# Side-chain swaps in a minibinder against a Bacillales spore coat protein

The target is a spore coat protein from Bacillales: MSSKKHKHRKEFEESLMEDFTHGNHHHHPHPPPHHEEDHGHCHEEHDNDDKDCICSIVKRILKAQEMVDDCRCRVSCERSIRQLHTPYECPPADTIPFTLTCGCDLFCGKGAIYSRHGNFCLISSPFFRVKKVDHHCCAVLELLWPTFDGEPIKGPLTCRDNNFPCNDFNGFIGTGVCITVDLSCFCSISCLKPHMVNKATASQIQQIIKGH

The starting minibinder is: SEERIRELEAELRRLKEILEDLFESFVRNGMDEGEFKREYKRYFKKYVAAKAELIRLEREAAR

A model of the two together, with the target as the first chain:
Amino acid sequence: MSSKKHKHRKEFEESLMEDFTHGNHHHHPHPPPHHEEDHGHCHEEHDNDDKDCICSIVKRILKAQEMVDDCRCRVSCERSIRQLHTPYECPPADTIPFTLTCGCDLFCGKGAIYSRHGNFCLISSPFFRVKKVDHHCCAVLELLWPTFDGEPIKGPLTCRDNNFPCNDFNGFIGTGVCITVDLSCFCSISCLKPHMVNKATASQIQQIIKGH
Amino acid sequence: SEERIRELEAELRRLKEILEDLFESFVRNGMDEGEFKREYKRYFKKYVAAKAELIRLEREAAR
Repeated sequence: MSSKKHKHRKEFEESLMEDFTHGNHHHHPHPPPHHEEDHGHCHEEHDNDDKDCICSIVKRILKAQEMVDDCRCRVSCERSIRQLHTPYECPPADTIPFTLTCGCDLFCGKGAIYSRHGNFCLISSPFFRVKKVDHHCCAVLELLWPTFDGEPIKGPLTCRDNNFPCNDFNGFIGTGVCITVDLSCFCSISCLKPHMVNKATASQIQQIIKGH
Repeated sequence: SEERIRELEAELRRLKEILEDLFESFVRNGMDEGEFKREYKRYFKKYVAAKAELIRLEREAAR
């Protein structure tokens, strides 16, 4: 399938800024397969009425995150001006972490994480935040790592036993490890409470690598 | 004053919960996008104002 067509659509990058200025209608998606929800693919790919709640929910998560994300030095004319005048303009939470199942199983995303020394390991995590979603429901997800009071939980994480046990962790950090997924491949999504999710520090990345 | 600091801390906790609930309402309950932006902006303004005042008072108390 041609994911190149989705790479040329940058609408998600701008949506938060545009949402705060006027309306959110600057980027009508191009007439790509988006109207497959209507007729464009009623012929073979099965009706896109399976617009599966997962893709819809992930798109809403992304939109909400973009609308509140102004503390990470994202360039926003209105938000930048406010930061000069009100330096405490960080939202209390900027991310809705979520998990996914594939079949009946919790899905773990996998990818390489690198230390500042160039060493690396493959990490696995069932926790994600969305970075991007296109009109074909292909999404870029960042793997999140659970923390307790800022300290990364020692890995490895496994999907067999990854429920949300009480008292095992109370936060998340962003690993910078991104995977691309087809959201139509999943059976369920479970959203966690909003969190402030900062980028993992070099020390935290080292701790994640050591715990593997 | 210490009493005012305590009141602002309680207000910030309340506002944080409201902002988080709006986040969830938009995502889970299909809250209208325009309504979300307006309500979030409304409470976020209050959050920022309360945070700024708390920081000012904490600086005074640390003198």

All structures and effects on binding described here are computed, so they are plausible estimates rather than measurements.

## Helix 1 and the far end of helix 2

The starting design serves as the template, the best design so far, on which each swap is made. The first swap, F23K, replaces a helix 1 phenylalanine that lies against target A64, Q65, V68, D94, I96 and P194. In the model, it appears to compromise binding severely. The variant has no reliable pose, probably because this largely nonpolar patch accommodates a charge poorly.

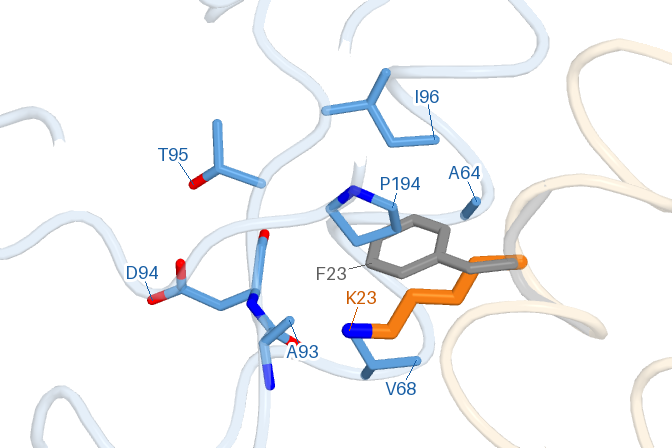
F23K near target A64, V68, I96 and P194, laid onto the template's pose, with the old side chain gray, the new one orange and target residues blue. Here and below, any dashes link polar atoms that lie close in one sampled model; the text goes by what most predictions agree on, which may be fewer bonds.

V27D changes a valine one turn along, which touches target I61 and I96. This variant is predicted to bind far less tightly than the template. Its placement is uncertain, but burying a carboxylate against isoleucines would likely cost it hydration with nothing in return.

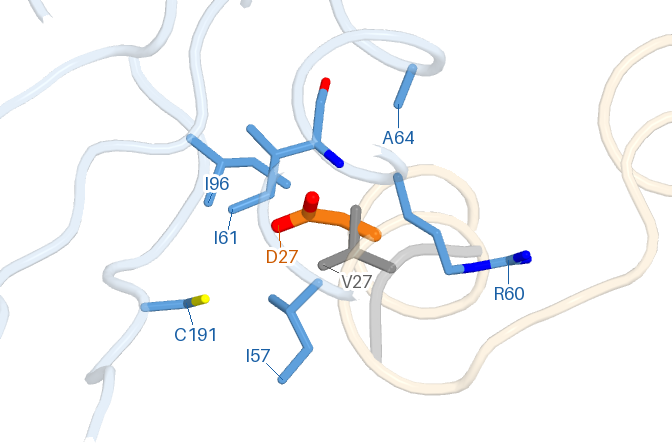
V27D, laid onto the template's pose, near target R60, I61 and I96.

K51M alters a helix 2 lysine that grazes target Y88. Against the template, computed binding is much weaker. Methionine does settle against Y88, so the contacts leave the loss unexplained.

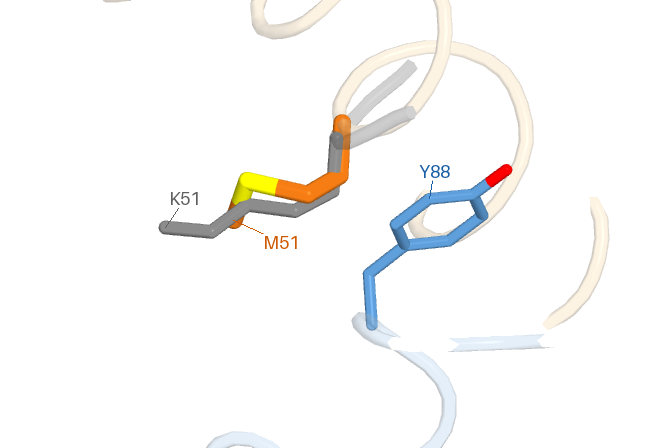
K51M beside target Y88.

F23Y adds a hydroxyl to the ring that meets target V68, I96 and P194. The prediction is a large loss of binding. No dependable pose emerges; the site may lack room for a longer, rigid side chain with a polar tip.

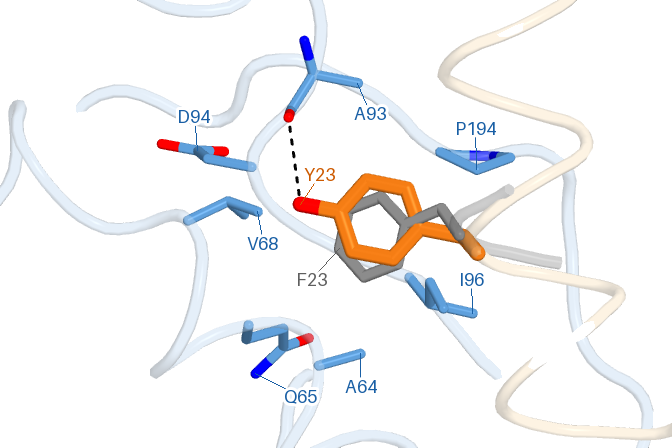
F23Y among target A64, Q65, V68, I96 and P194.

E24M replaces a helix 1 glutamate resting on target P194. The variant is expected to bind more tightly, and it becomes the template. Methionine keeps P194 and also reaches target I96, while the pose shifts and binder F44 leaves target E89. An uncharged, flexible chain plausibly covers this nonpolar surface better than a carboxylate.

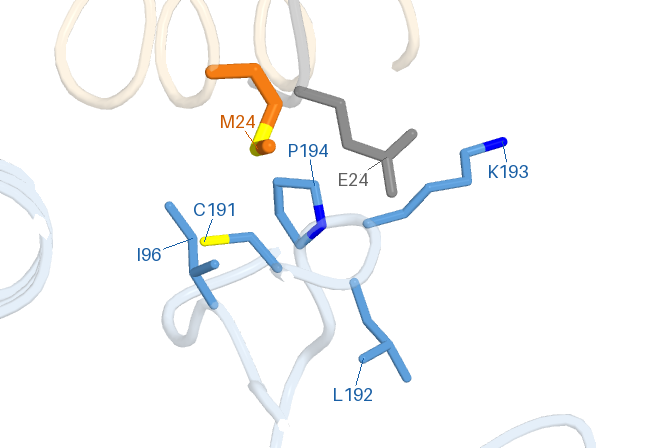
E24M beside target I96, C191 and P194.

## Facing the target's helix

F26R, made on the E24M template, replaces a helix 1 ring lying against target R60, K63, A64 and M67; the backbone here also hydrogen-bonds to R60. Relative to the template, predicted binding is weaker. Arginine only brushes R60 and A64, and the backbone of binder V27 gains a bond to R60 as binder M31 loses one. Repulsion from target R60 and K63 may contribute.

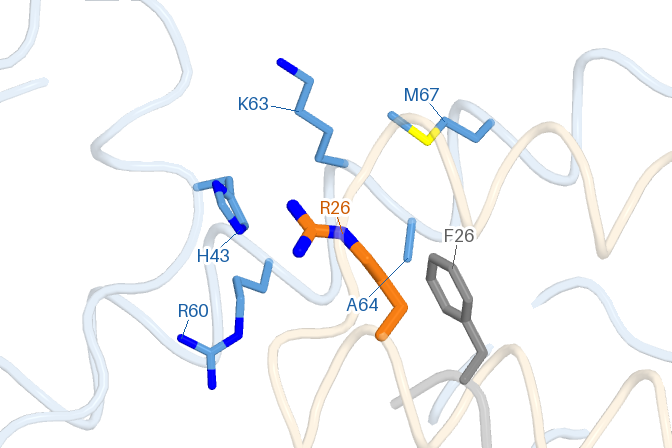
F26R near target R60, K63, A64 and M67.

Y40L exchanges a helix 2 tyrosine that leans on target V68. In the model, the swap appears to weaken binding greatly. Leucine meets target M67 instead, and the pose moves: binder F23 loses target Q65 and D94, and binder F26 loses M67. Binder F36 gains target A64, but binder K41 approaches the like charge of target R74. The tyrosine's reach probably helps seat both helices.

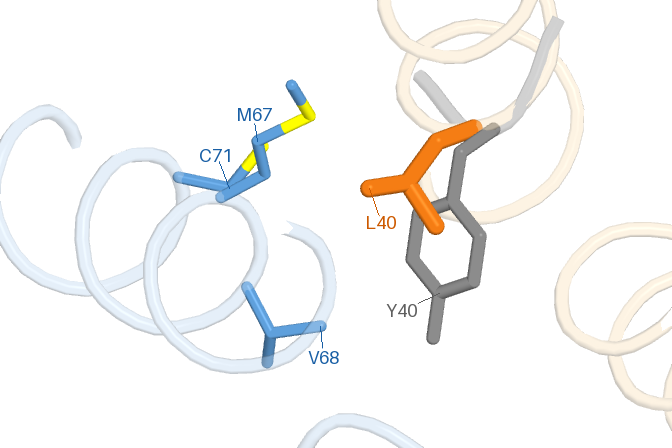
Y40L near target M67, V68 and C71, with the template laid onto the new pose.

F26E puts an acid in place of the ring beside target R60, K63, A64 and M67. This variant is predicted to bind much less tightly than the template. Glutamate touches A64 and M67 but forms no salt bridge, and a backbone bond to R60 again passes from binder M31 to V27. An unpaired charge on nonpolar surface is a likely cost.

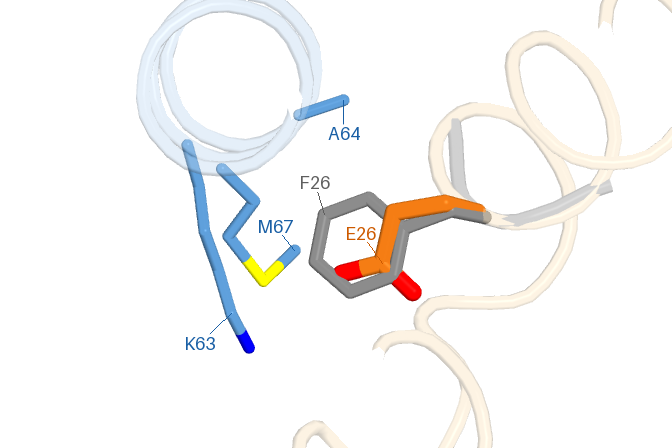
F26E near target K63, A64 and M67, with the template laid onto the new pose.

F26N trades the same ring for a small, neutral amide. Compared with the template, computed binding is about equivalent, and F26 stays. Asparagine touches only target A64. The pose shifts, the same backbone exchange occurs at target R60, and binder K37 gains a salt bridge to target D70, which may compensate. Together, these variants suggest that position 26 tolerates losing its ring better than gaining either charge.

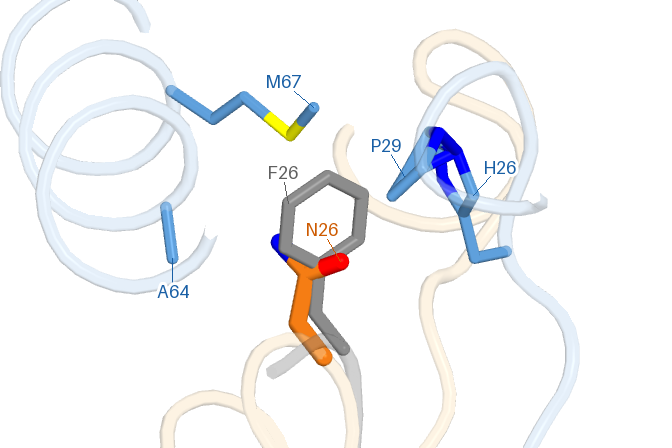
F26N near target A64 and M67, with the template laid onto the new pose.

## Along the target's loops

E20I replaces a helix 1 glutamate that contacts target P194. In the model, it appears neutral and is not kept. Isoleucine touches target K193 as well as P194, and binder F44 regains target E89, so added contact need not improve a design.

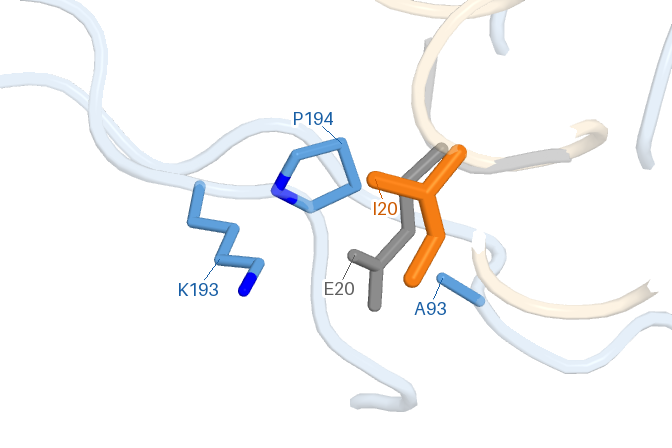
E20I beside target A93, K193 and P194.

E20Q removes the charge of that glutamate on target P194 while preserving its shape. The variant is expected to bind about as tightly as the template, which stands. Glutamine touches target K193 and P194 and hydrogen-bonds to the P194 backbone. Position 20 may be exposed enough that new contacts merely replace those with water.

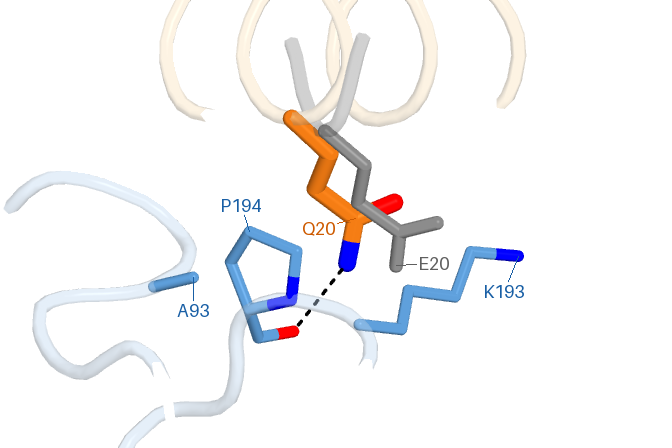
E20Q beside target A93, K193 and P194.

F23Q substitutes an amide for the ring that spans target A64, Q65, V68, D94, I96 and P194. Against the template, predicted binding is weaker. Glutamine retains only P194, and binder V27 loses I96. Even without a charge, a polar group seems ill suited to this patch.

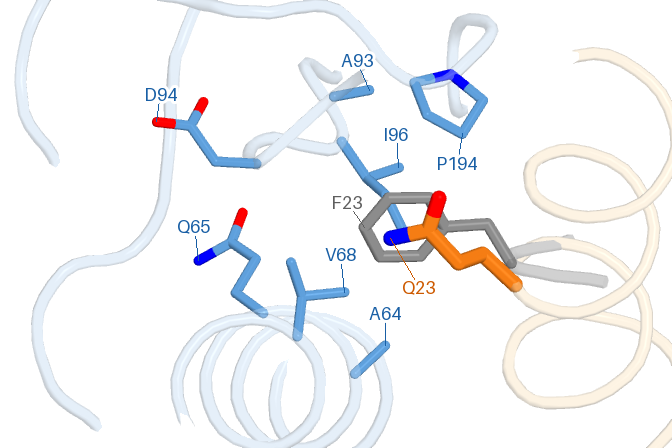
F23Q among target A64, V68, I96 and P194.

K51R changes the helix 2 lysine, which in this template just reaches target E89. The modelled effect on binding is negligible, and lysine stays. Arginine lies against E89 and forms a salt bridge, perhaps too exposed to add much. Set beside K51M, made on the earlier template, this hints that a positive charge is useful here.

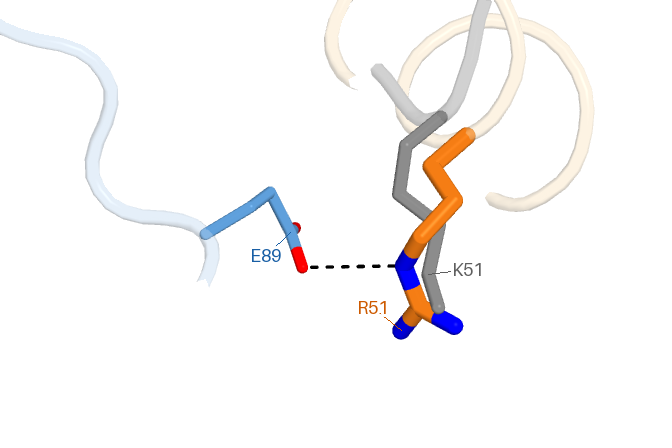
K51R beside target E89.

L19E replaces a helix 1 leucine resting on target P92. This variant is predicted to bind about as well as the template and is not carried forward. Glutamate only skims P92 and A93. In the shifted pose, binder E20 gains target K193, binder K16 loses P92, and binder F23 loses target Q65 and D94. The leucine's contact is probably peripheral.

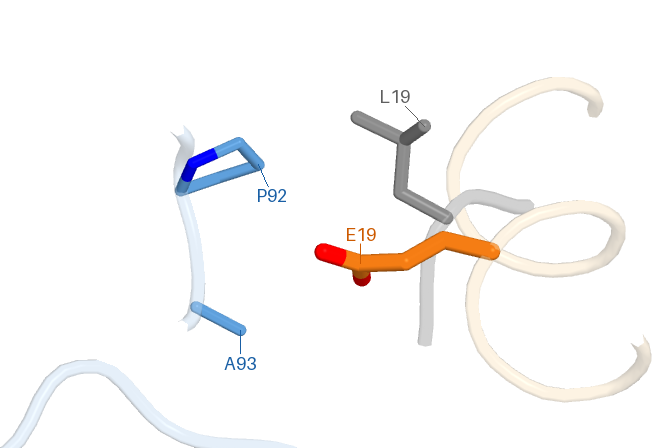
L19E beside target P92 and A93.

F23M puts a flexible thioether in place of the ring on target A64, Q65, V68, D94, I96 and P194. Compared with the template, computed binding is stronger, and E24M+F23M becomes the new template. Methionine keeps only V68, I96 and P194, and binder V27 loses I96, so the extent of contact does not explain the gain. Methionine may fit the nonpolar residues with less strain than a ring, while avoiding the polar ends of lysine, tyrosine and glutamine.

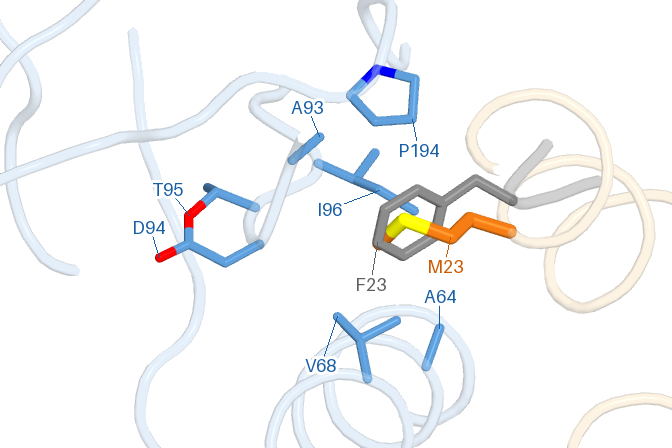
F23M among target A64, V68, I96 and P194.

## Helix 2 at the rim

V48N, made on the E24M+F23M template, changes a valine in glancing contact with target E89. In the model, binding appears unaffected, and valine stays. Asparagine settles against E89 as the pose shifts, probably too near the edge of the interface to matter.

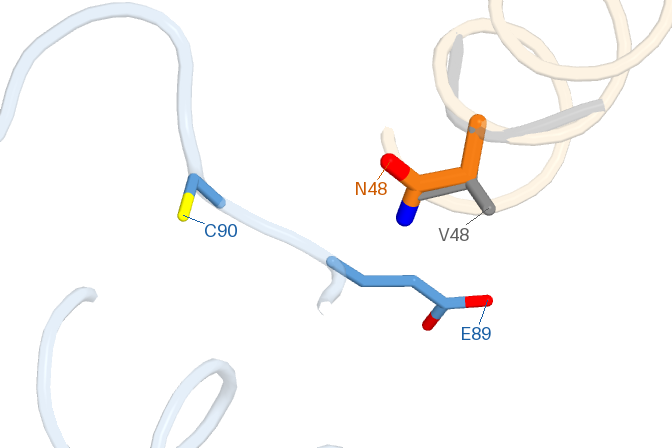
V48N near target E89 and C90, with the template laid onto the new pose.

Y47L replaces a tyrosine that lies on target P92. The variant is predicted to bind about as tightly as the template and is not kept. Leucine makes no lasting contact with the target, suggesting that the ring on P92 contributes little.

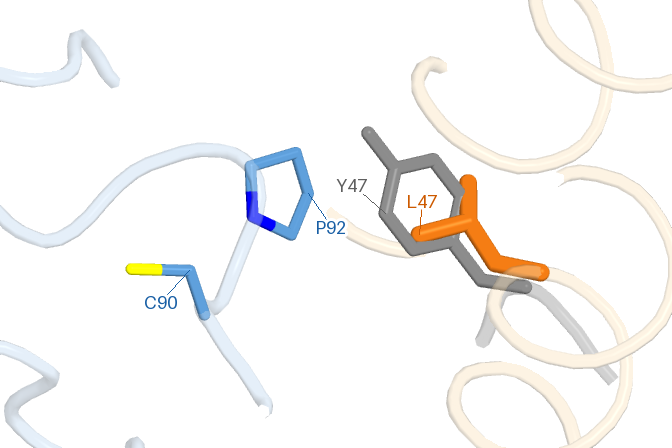
Y47L near target C90 and P92.

## The whole interface

The best design carries E24M+F23M. It has a confidently modelled interface and is predicted to bind far better than the start.

Its sequence is: SEERIRELEAELRRLKEILEDLMMSFVRNGMDEGEFKREYKRYFKKYVAAKAELIRLEREAAR

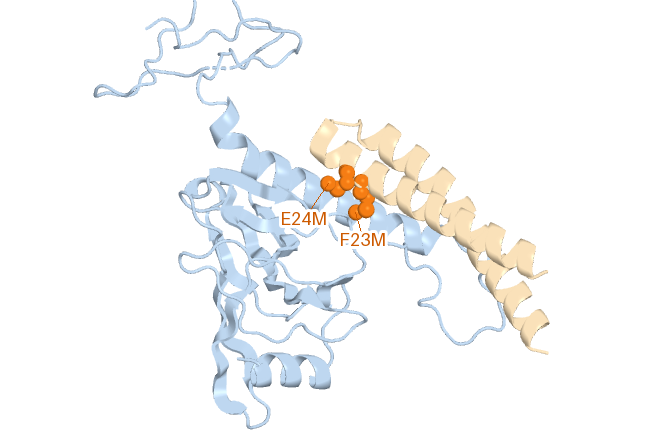
The final complex, with the target pale blue, the binder pale orange and the E24M+F23M side chains as orange spheres.

The predictions favor a nonpolar face on helix 1, with binder positions 23, 24 and 27 covering target I61, V68, I96 and P194. Methionine is the preferred residue among those tried at 23 and 24, and valine is much preferred to aspartate at 27. Against the target's helix, binder position 26 does best uncharged, as phenylalanine or asparagine, and position 40 favors tyrosine, which reaches target V68 and C71. Binder positions 19, 20, 47 and 48 accept the swaps tried without predicted gain.

The changes to avoid, according to the predictions, are a polar or charged group at 23, an acid at 27, either charge at 26, leucine at 40, and methionine in place of a basic residue at 51. They reward well-fitted nonpolar side chains at the center of this site more than added hydrogen bonds or salt bridges at its rim.